Designing a minibinder for the response regulatory domain of ArcB

The target is this domain of the Escherichia coli aerobic respiration control sensor protein ArcB: NVLLVEDIELNVIVARSVLEKLGNSVDVAMTGKAALEMFKPGEYDLVLLDIQLPDMTGLDISRELTKRYPREDLPPLVALTANVLKDKQEYLNAGMDDVLSKPLSVPALTAMIKKFW

The starting design is a helical minibinder of 81 residues: SERLRRANEKYGPKGAELLRLIIDLQREEMEEAGYSEREIREAAEEFRVQYRAGRLFRGLDIEELMERVREARRERRRRRQ

Predicted complex (target, then binder):
Amino acid sequence: NVLLVEDIELNVIVARSVLEKLGNSVDVAMTGKAALEMFKPGEYDLVLLDIQLPDMTGLDISRELTKRYPREDLPPLVALTANVLKDKQEYLNAGMDDVLSKPLSVPALTAMIKKFW
Amino acid sequence: SERLRRANEKYGPKGAELLRLIIDLQREEMEEAGYSEREIREAAEEFRVQYRAGRLFRGLDIEELMERVREARRERRRRRQ
């Protein structure tokens, strides 16, 4: 089960199609506040965080989750970003587990899944 | 470009149509949400890059995805009225 945090419905449609193609069930949060309310330890195997959200950044969500829960209670937190090469070190330094380019694609998601499972 | 032509040949006219529909609808949605013109253009380029690379629709049913996108557009237009 995946928590997808994304505020643009079209981006959700594309990302959901990719995630479902690989056999995932998907819950969607369209704001950072919704994501923080929906997240519960043990319910998700992956959290995908778009960085730009209307109320906060994906980095803010990552920081809040790592503040609230021990690392072992968190699934992988993975950023979706337009510029993986430029942004990756910043996101990893902020406590995220990986970075993927957006829009999400089947090849990129497949490679990431193999890394964590 | 050469990459664009290869992608168009790989996905056919429906793939190119789907890309255009995605970009148009994304722009509409981002404008309503208050994103800047720069942010909207960058988001569209992200789709174009993945399309030219042949990754955007790899493994996906283009007609099924097009139906989902068209349905979202119809729902959006109903909300406006």

The site combines a nonpolar stretch of the target (I8, L10, I13, V14, V18) with a neighbouring patch (P103, V106, P107). Among and around these lie polar target residues, including D7, E9, N11, S17, E20, K21 and Q52. All structures and binding outcomes here are computed predictions, not laboratory measurements. Every mutation is in the binder, and each variant is built on and compared with the best design so far. Mutations carry forward only where stated.

1. Note on L60Q: predicted binding goes down sharply. L60, in a binder loop, rests against target V18, K21 and V106, whereas the glutamine variant cannot be placed reliably. A polar amide probably suits this greasy patch poorly.

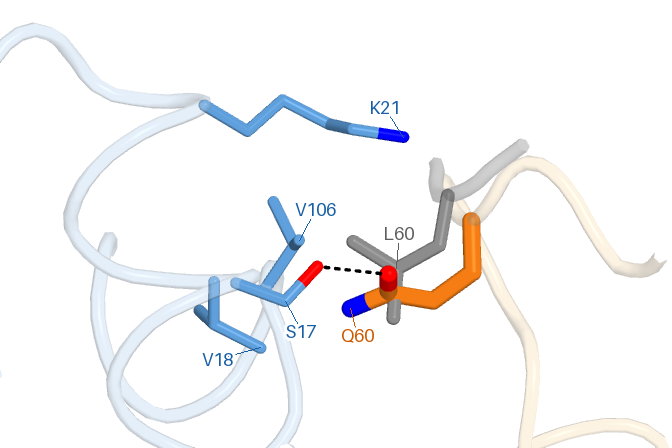
L60Q beside target S17, V18, K21 and V106, with the old side chain gray, the new one orange and target residues blue. In every panel, a dashed line is a polar contact in that particular model; the text goes by what most predictions agree on, which may be fewer bonds.

2. F47Y makes predicted binding stronger. On binder helix 3, the ring keeps its contacts with target V14 and P103, now reaches L10, and hydrogen-bonds to N11. The added hydroxyl seems to supply a polar partner without sacrificing packing. Y47 is carried forward.

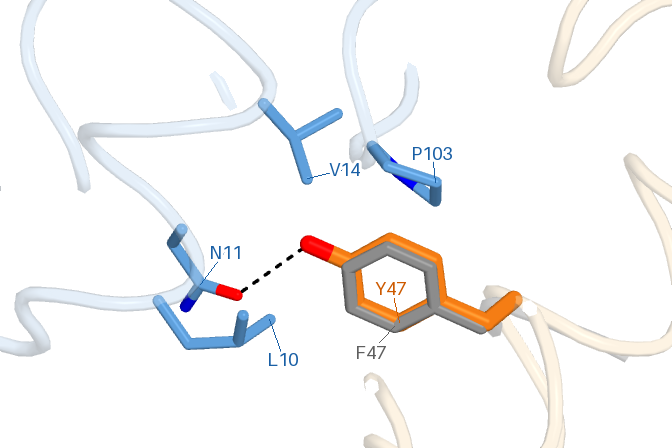
F47Y with target L10, N11, V14 and P103.

3. Q26V, E46R and Y47I together appear highly detrimental to modelled binding. Binder Q26 and Y47 both hydrogen-bond to target N11, while binder E46 lies against target A82 and K102. The replacements cannot make those bonds and put a positive charge near a lysine. No dependable complex emerges, and the blame cannot be divided.

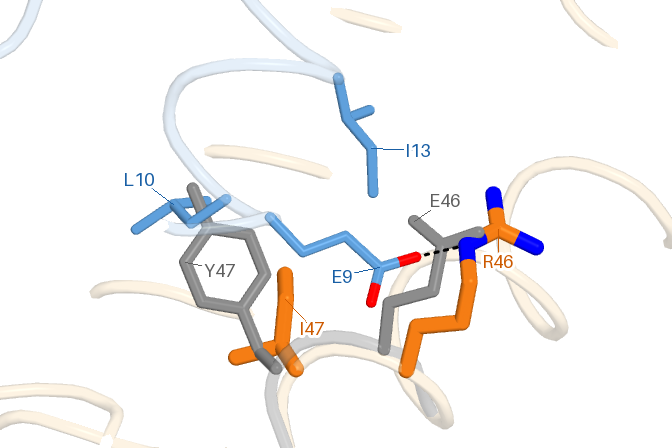
Y47I and E46R with target E9, L10 and I13, the old binder superposed on the new pose.

4. Note on Q50N, G59E and V69I: predicted binding stays about level. Binder N50 still meets target P103, and binder I69 target L10. Binder E59 keeps its backbone hydrogen bond to target K21 and adds packing against K21 and V106. Losses elsewhere, including binder L60's contact with target V106, may offset this.

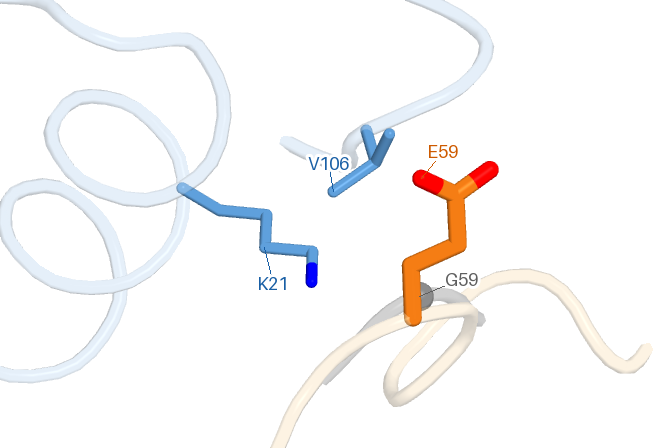
G59E with target K21 and V106.

5. R68F makes computed binding weaker. The arginine, on binder helix 4, hydrogen-bonds to target S17 and forms a salt bridge with E20. Phenylalanine only grazes target I13 and S17, so the bulky ring seems to offer little at this polar edge.

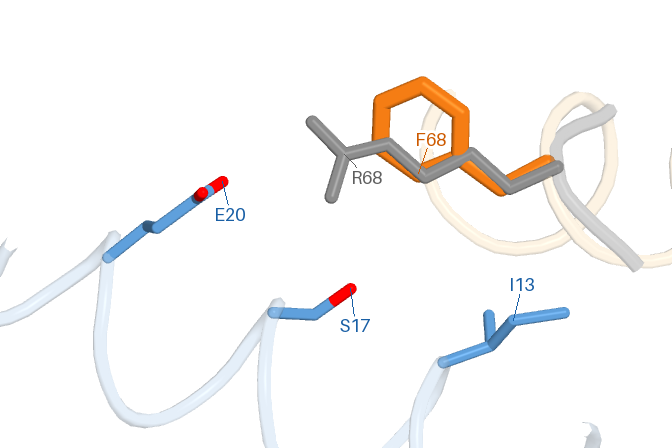
R68F with target I13, S17 and E20.

6. M30V appears very damaging to predicted binding. Either side chain on binder helix 2 touches target I8, but binder L25 and Y47 lose contact with target L10. The shorter, branched valine may alter how the helices sit, though the contacts do not fully explain so large a drop.

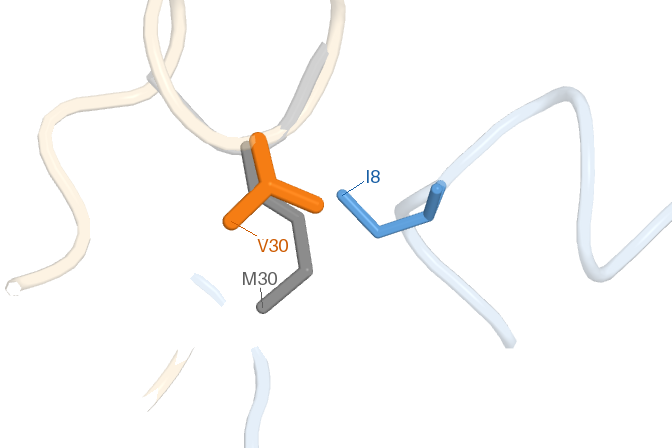
M30V with target I8.

7. Note on M30V, R68L and V69F: expected binding falls steeply, and the binder's placement becomes uncertain. The original residues engage target I8, the S17 and E20 pair, and L10, respectively. M30V is already very costly alone, so this says little about the other two mutations.

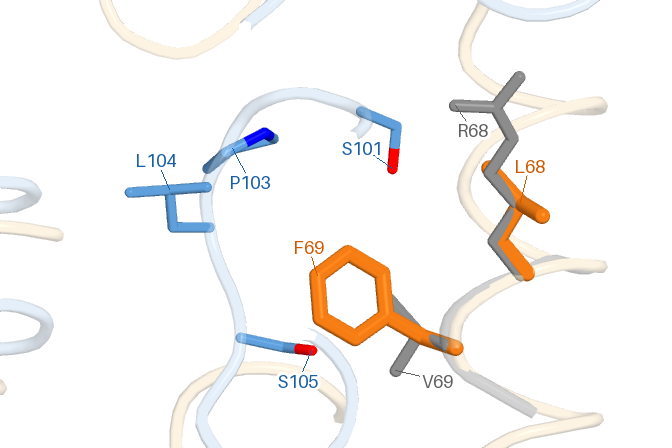
V69F and R68L with target S101, P103, L104 and S105, the old binder superposed on the new pose.

8. L25V, E29D and A72L make predicted binding slightly stronger. Where binder A72 hardly reaches the target, leucine covers target E9, L10 and I13, and binder R76 gains a salt bridge to target E9. Binder V25 still meets target L10, and binder D29 keeps the hydrogen bond to that residue's backbone but loses the one to the backbone of target E9. The added packing may help, although no mutation is isolated. All three are carried forward.

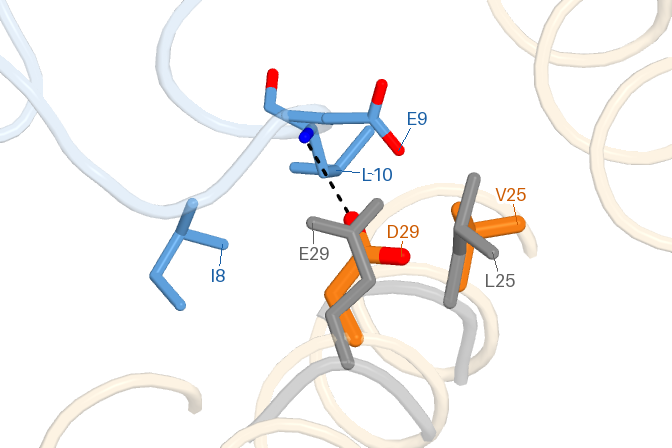
E29D and L25V with target I8, E9 and L10.

9. Q26M, Y47F and L72V appear strongly detrimental to computed binding. The hydrogen bonds to target N11 vanish, all three positions loosen or lose contact with target L10, and binder D29 lets go of that residue's backbone. The centre of the interface seems to loosen as a whole.

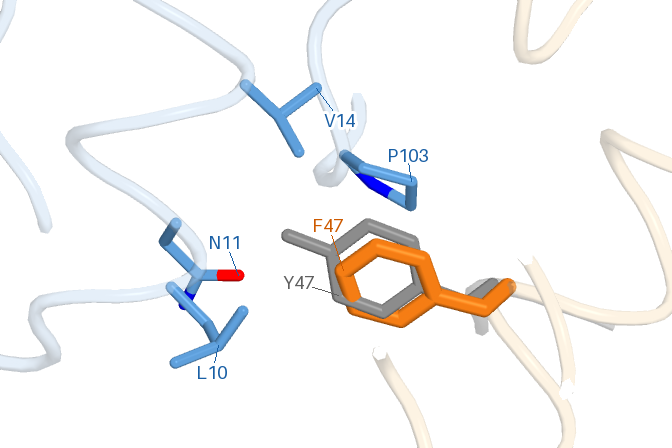
Y47F with target L10, N11, V14 and P103.

10. Note on V25W and E39R: predicted binding drops a long way, leaving no trustworthy arrangement. Binder V25 normally touches target L10, and binder E39 hydrogen-bonds to target Q52. Crowding by tryptophan, the charge reversal, or both could be responsible.

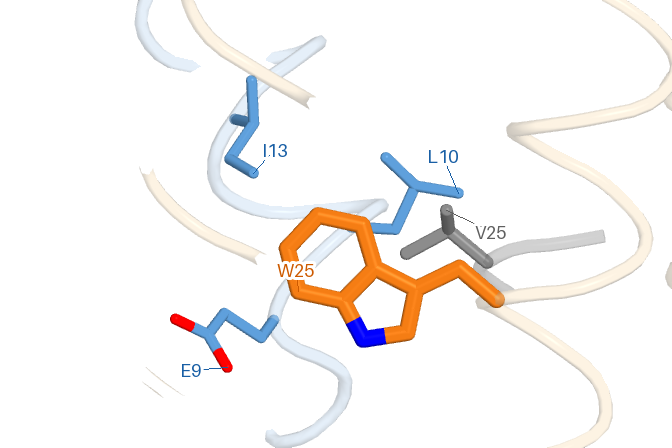
V25W with target E9, L10 and I13.

11. Q50I, R68T and R76H make modelled binding little different. Binder I50 stays against target P103. Position 68 exchanges its polar bonds for packing against target I13, and binder H76 replaces a salt bridge to target E9 with a hydrogen bond and packing. These salt bridges thus seem replaceable, at least in this combination.

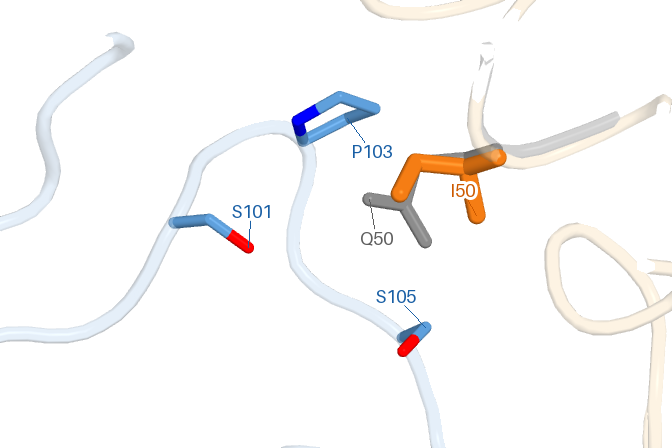
Q50I with target S101, P103 and S105.

12. V25Y and D29Y appear severely harmful to predicted binding. The smaller originals sit against target L10 and I8, with the aspartate accepting a hydrogen bond from the target backbone. Two aromatic rings probably overfill this space, though the resulting model is too uncertain to show how.

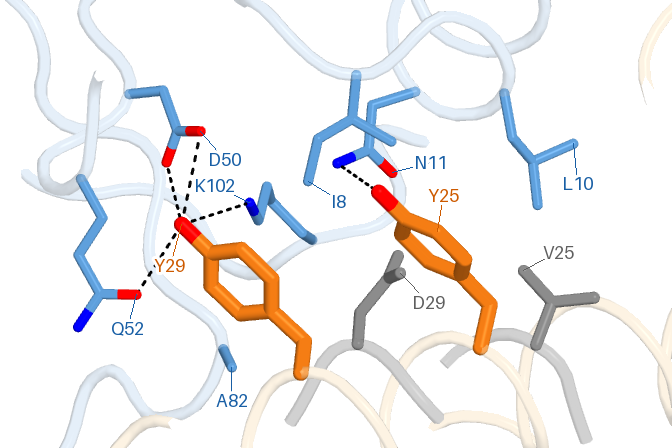
D29Y and V25Y near target I8, L10, N11 and Q52, the old binder superposed on the new pose.

13. Note on Y47F, G59E and L72V: computed binding goes down. Binder F47 keeps the ring's packing but lacks the bond to target N11, and binder V72 no longer reaches target L10. Binder E59 gains contact with target V106, while binder R68 loses its polar bonds. The result agrees with variant 2 on the value of the hydroxyl, although the other mutations may contribute.

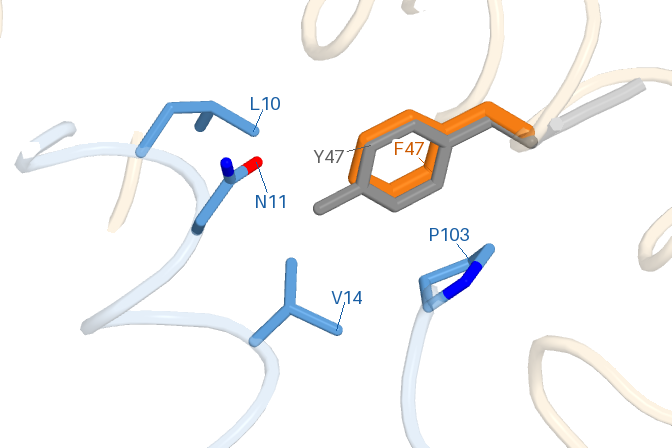
Y47F beside target L10, N11, V14 and P103.

14. R55E leaves predicted binding much the same. The binder's loop arginine only brushes target S105 and P107, while glutamate settles against P107. Binder E46 also gains a salt bridge to target K102, and binder Q50 a bond to the backbone of target P103, but binder Y35 leaves target Q52. New contacts need not add up to a better design.

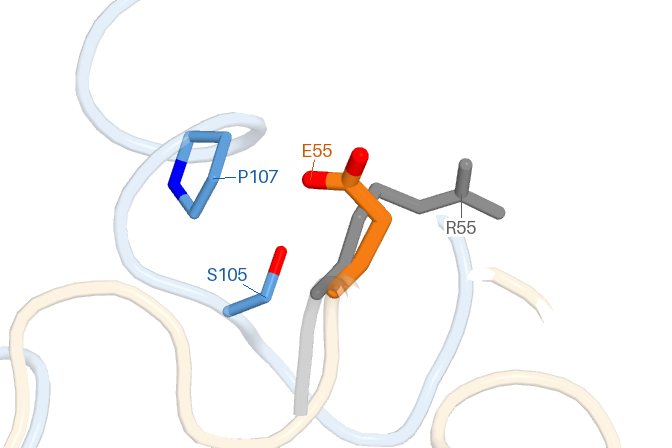
R55E with target S105 and P107.

15. L72M appears inconsequential for modelled binding. Methionine covers target E9, L10 and I13 as leucine does, suggesting that either has enough nonpolar reach. Binder R76 loses its salt bridge to target E9 at no evident cost.

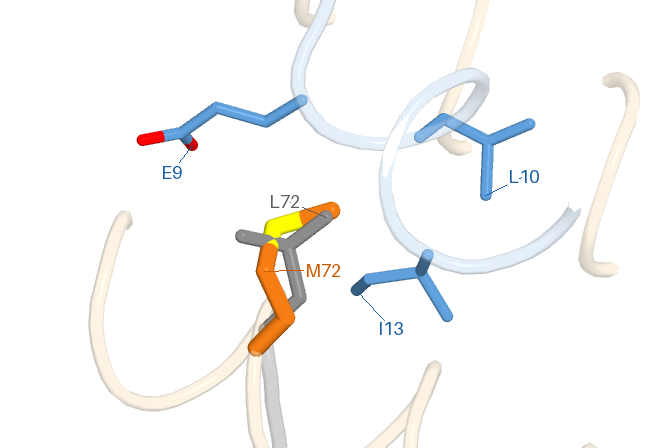
L72M with target E9, L10 and I13.

16. Note on L60M: expected binding stays put. Methionine retains target V18, K21 and V106 and also touches S17. Set beside the similarly sized glutamine of variant 1, it suggests that nonpolar character matters more here than exact shape.

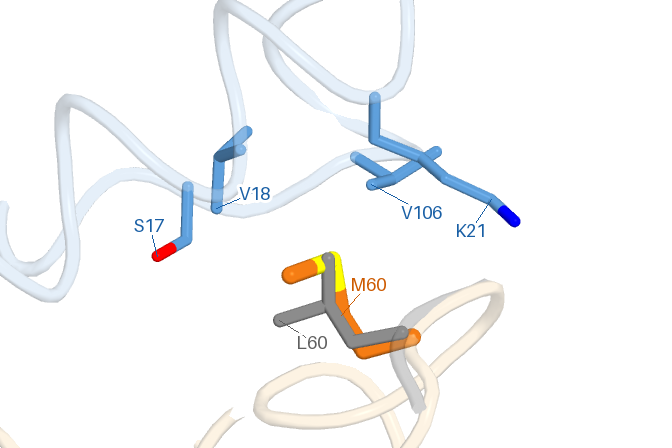
L60M with target S17, V18, K21 and V106.

17. Q26Y and Y47V make predicted binding far weaker, with no credible docking. Both original residues lie against target L10 and hydrogen-bond to N11. A ring at binder position 26 apparently cannot stand in for the one removed from 47, and may crowd the site.

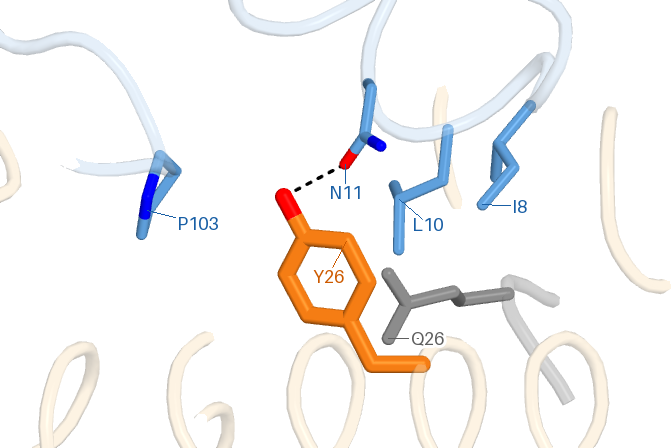
Q26Y with target I8, L10, N11 and P103.

18. A33K and R58D appear beneficial to predicted binding. Binder A33 only skims target I8, whereas lysine also comes near the acidic target D7 and E9. Binder loop position 58 touches target P107 before and after. Elsewhere, binder D29 gains a hydrogen bond to the backbone of target E9, and binder L60 reaches target S17. These modest changes do not clearly explain the gain or assign it to either mutation. Both are carried forward.

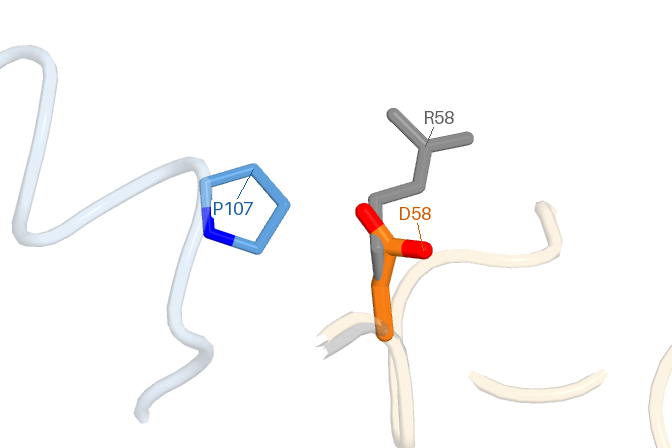
R58D with target P107.

19. Note on K33N and R68S: computed binding holds roughly steady. Binder N33 rests against target I8, while binder S68 gives up the bonds to target S17 and E20 and scarcely reaches I13. Neither positive charge seems essential, so the penalty for R68F may owe something to the ring itself.

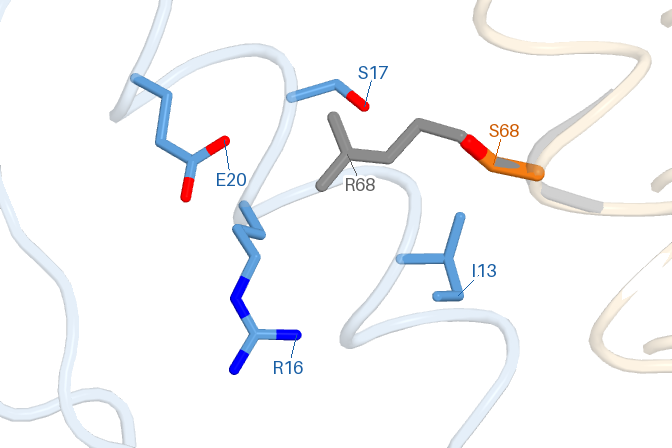
R68S with target I13, R16, S17 and E20.

The best design overall is variant 18, which carries L25V, E29D, A33K, F47Y, R58D and A72L. Its interface is modelled with confidence, and it is predicted to bind far better than the start.

Its sequence is: SERLRRANEKYGPKGAELLRLIIDVQREDMEEKGYSEREIREAAEEYRVQYRAGRLFDGLDIEELMERVRELRRERRRRRQ

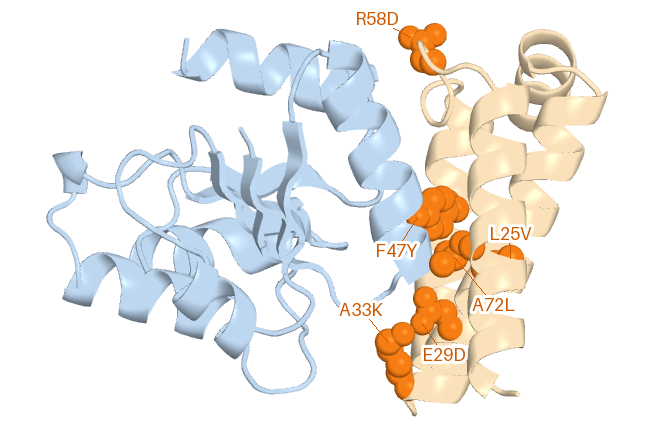
The final complex, with the target pale blue, the binder pale orange and side chains that differ from the start as orange spheres.

The predictions favor a binder that surrounds target L10 while hydrogen-bonding to target N11. Tyrosine at binder position 47 does both and is the only improvement isolated by a single mutation. Binder Q26 shares these roles, although it is only ever changed together with Y47. The models also prefer methionine over valine at binder position 30, against target I8, and leucine or methionine at 60, against target V18 and V106. Either of those two also serves at binder position 72, over target L10 and I13.

The rim is more forgiving. Binder positions 50, 55 and 76 accept the substitutions tried, and 68 accepts small polar residues alongside other mutations. Binder K33 and D58 are favored as a pair, for uncertain reasons. The predictions argue against a polar residue at 60, valine at 30 and phenylalanine at 68. From combined mutations only, they also discourage large rings at binder positions 25, 26 and 29, and trading the ring at 47 for a smaller branched side chain.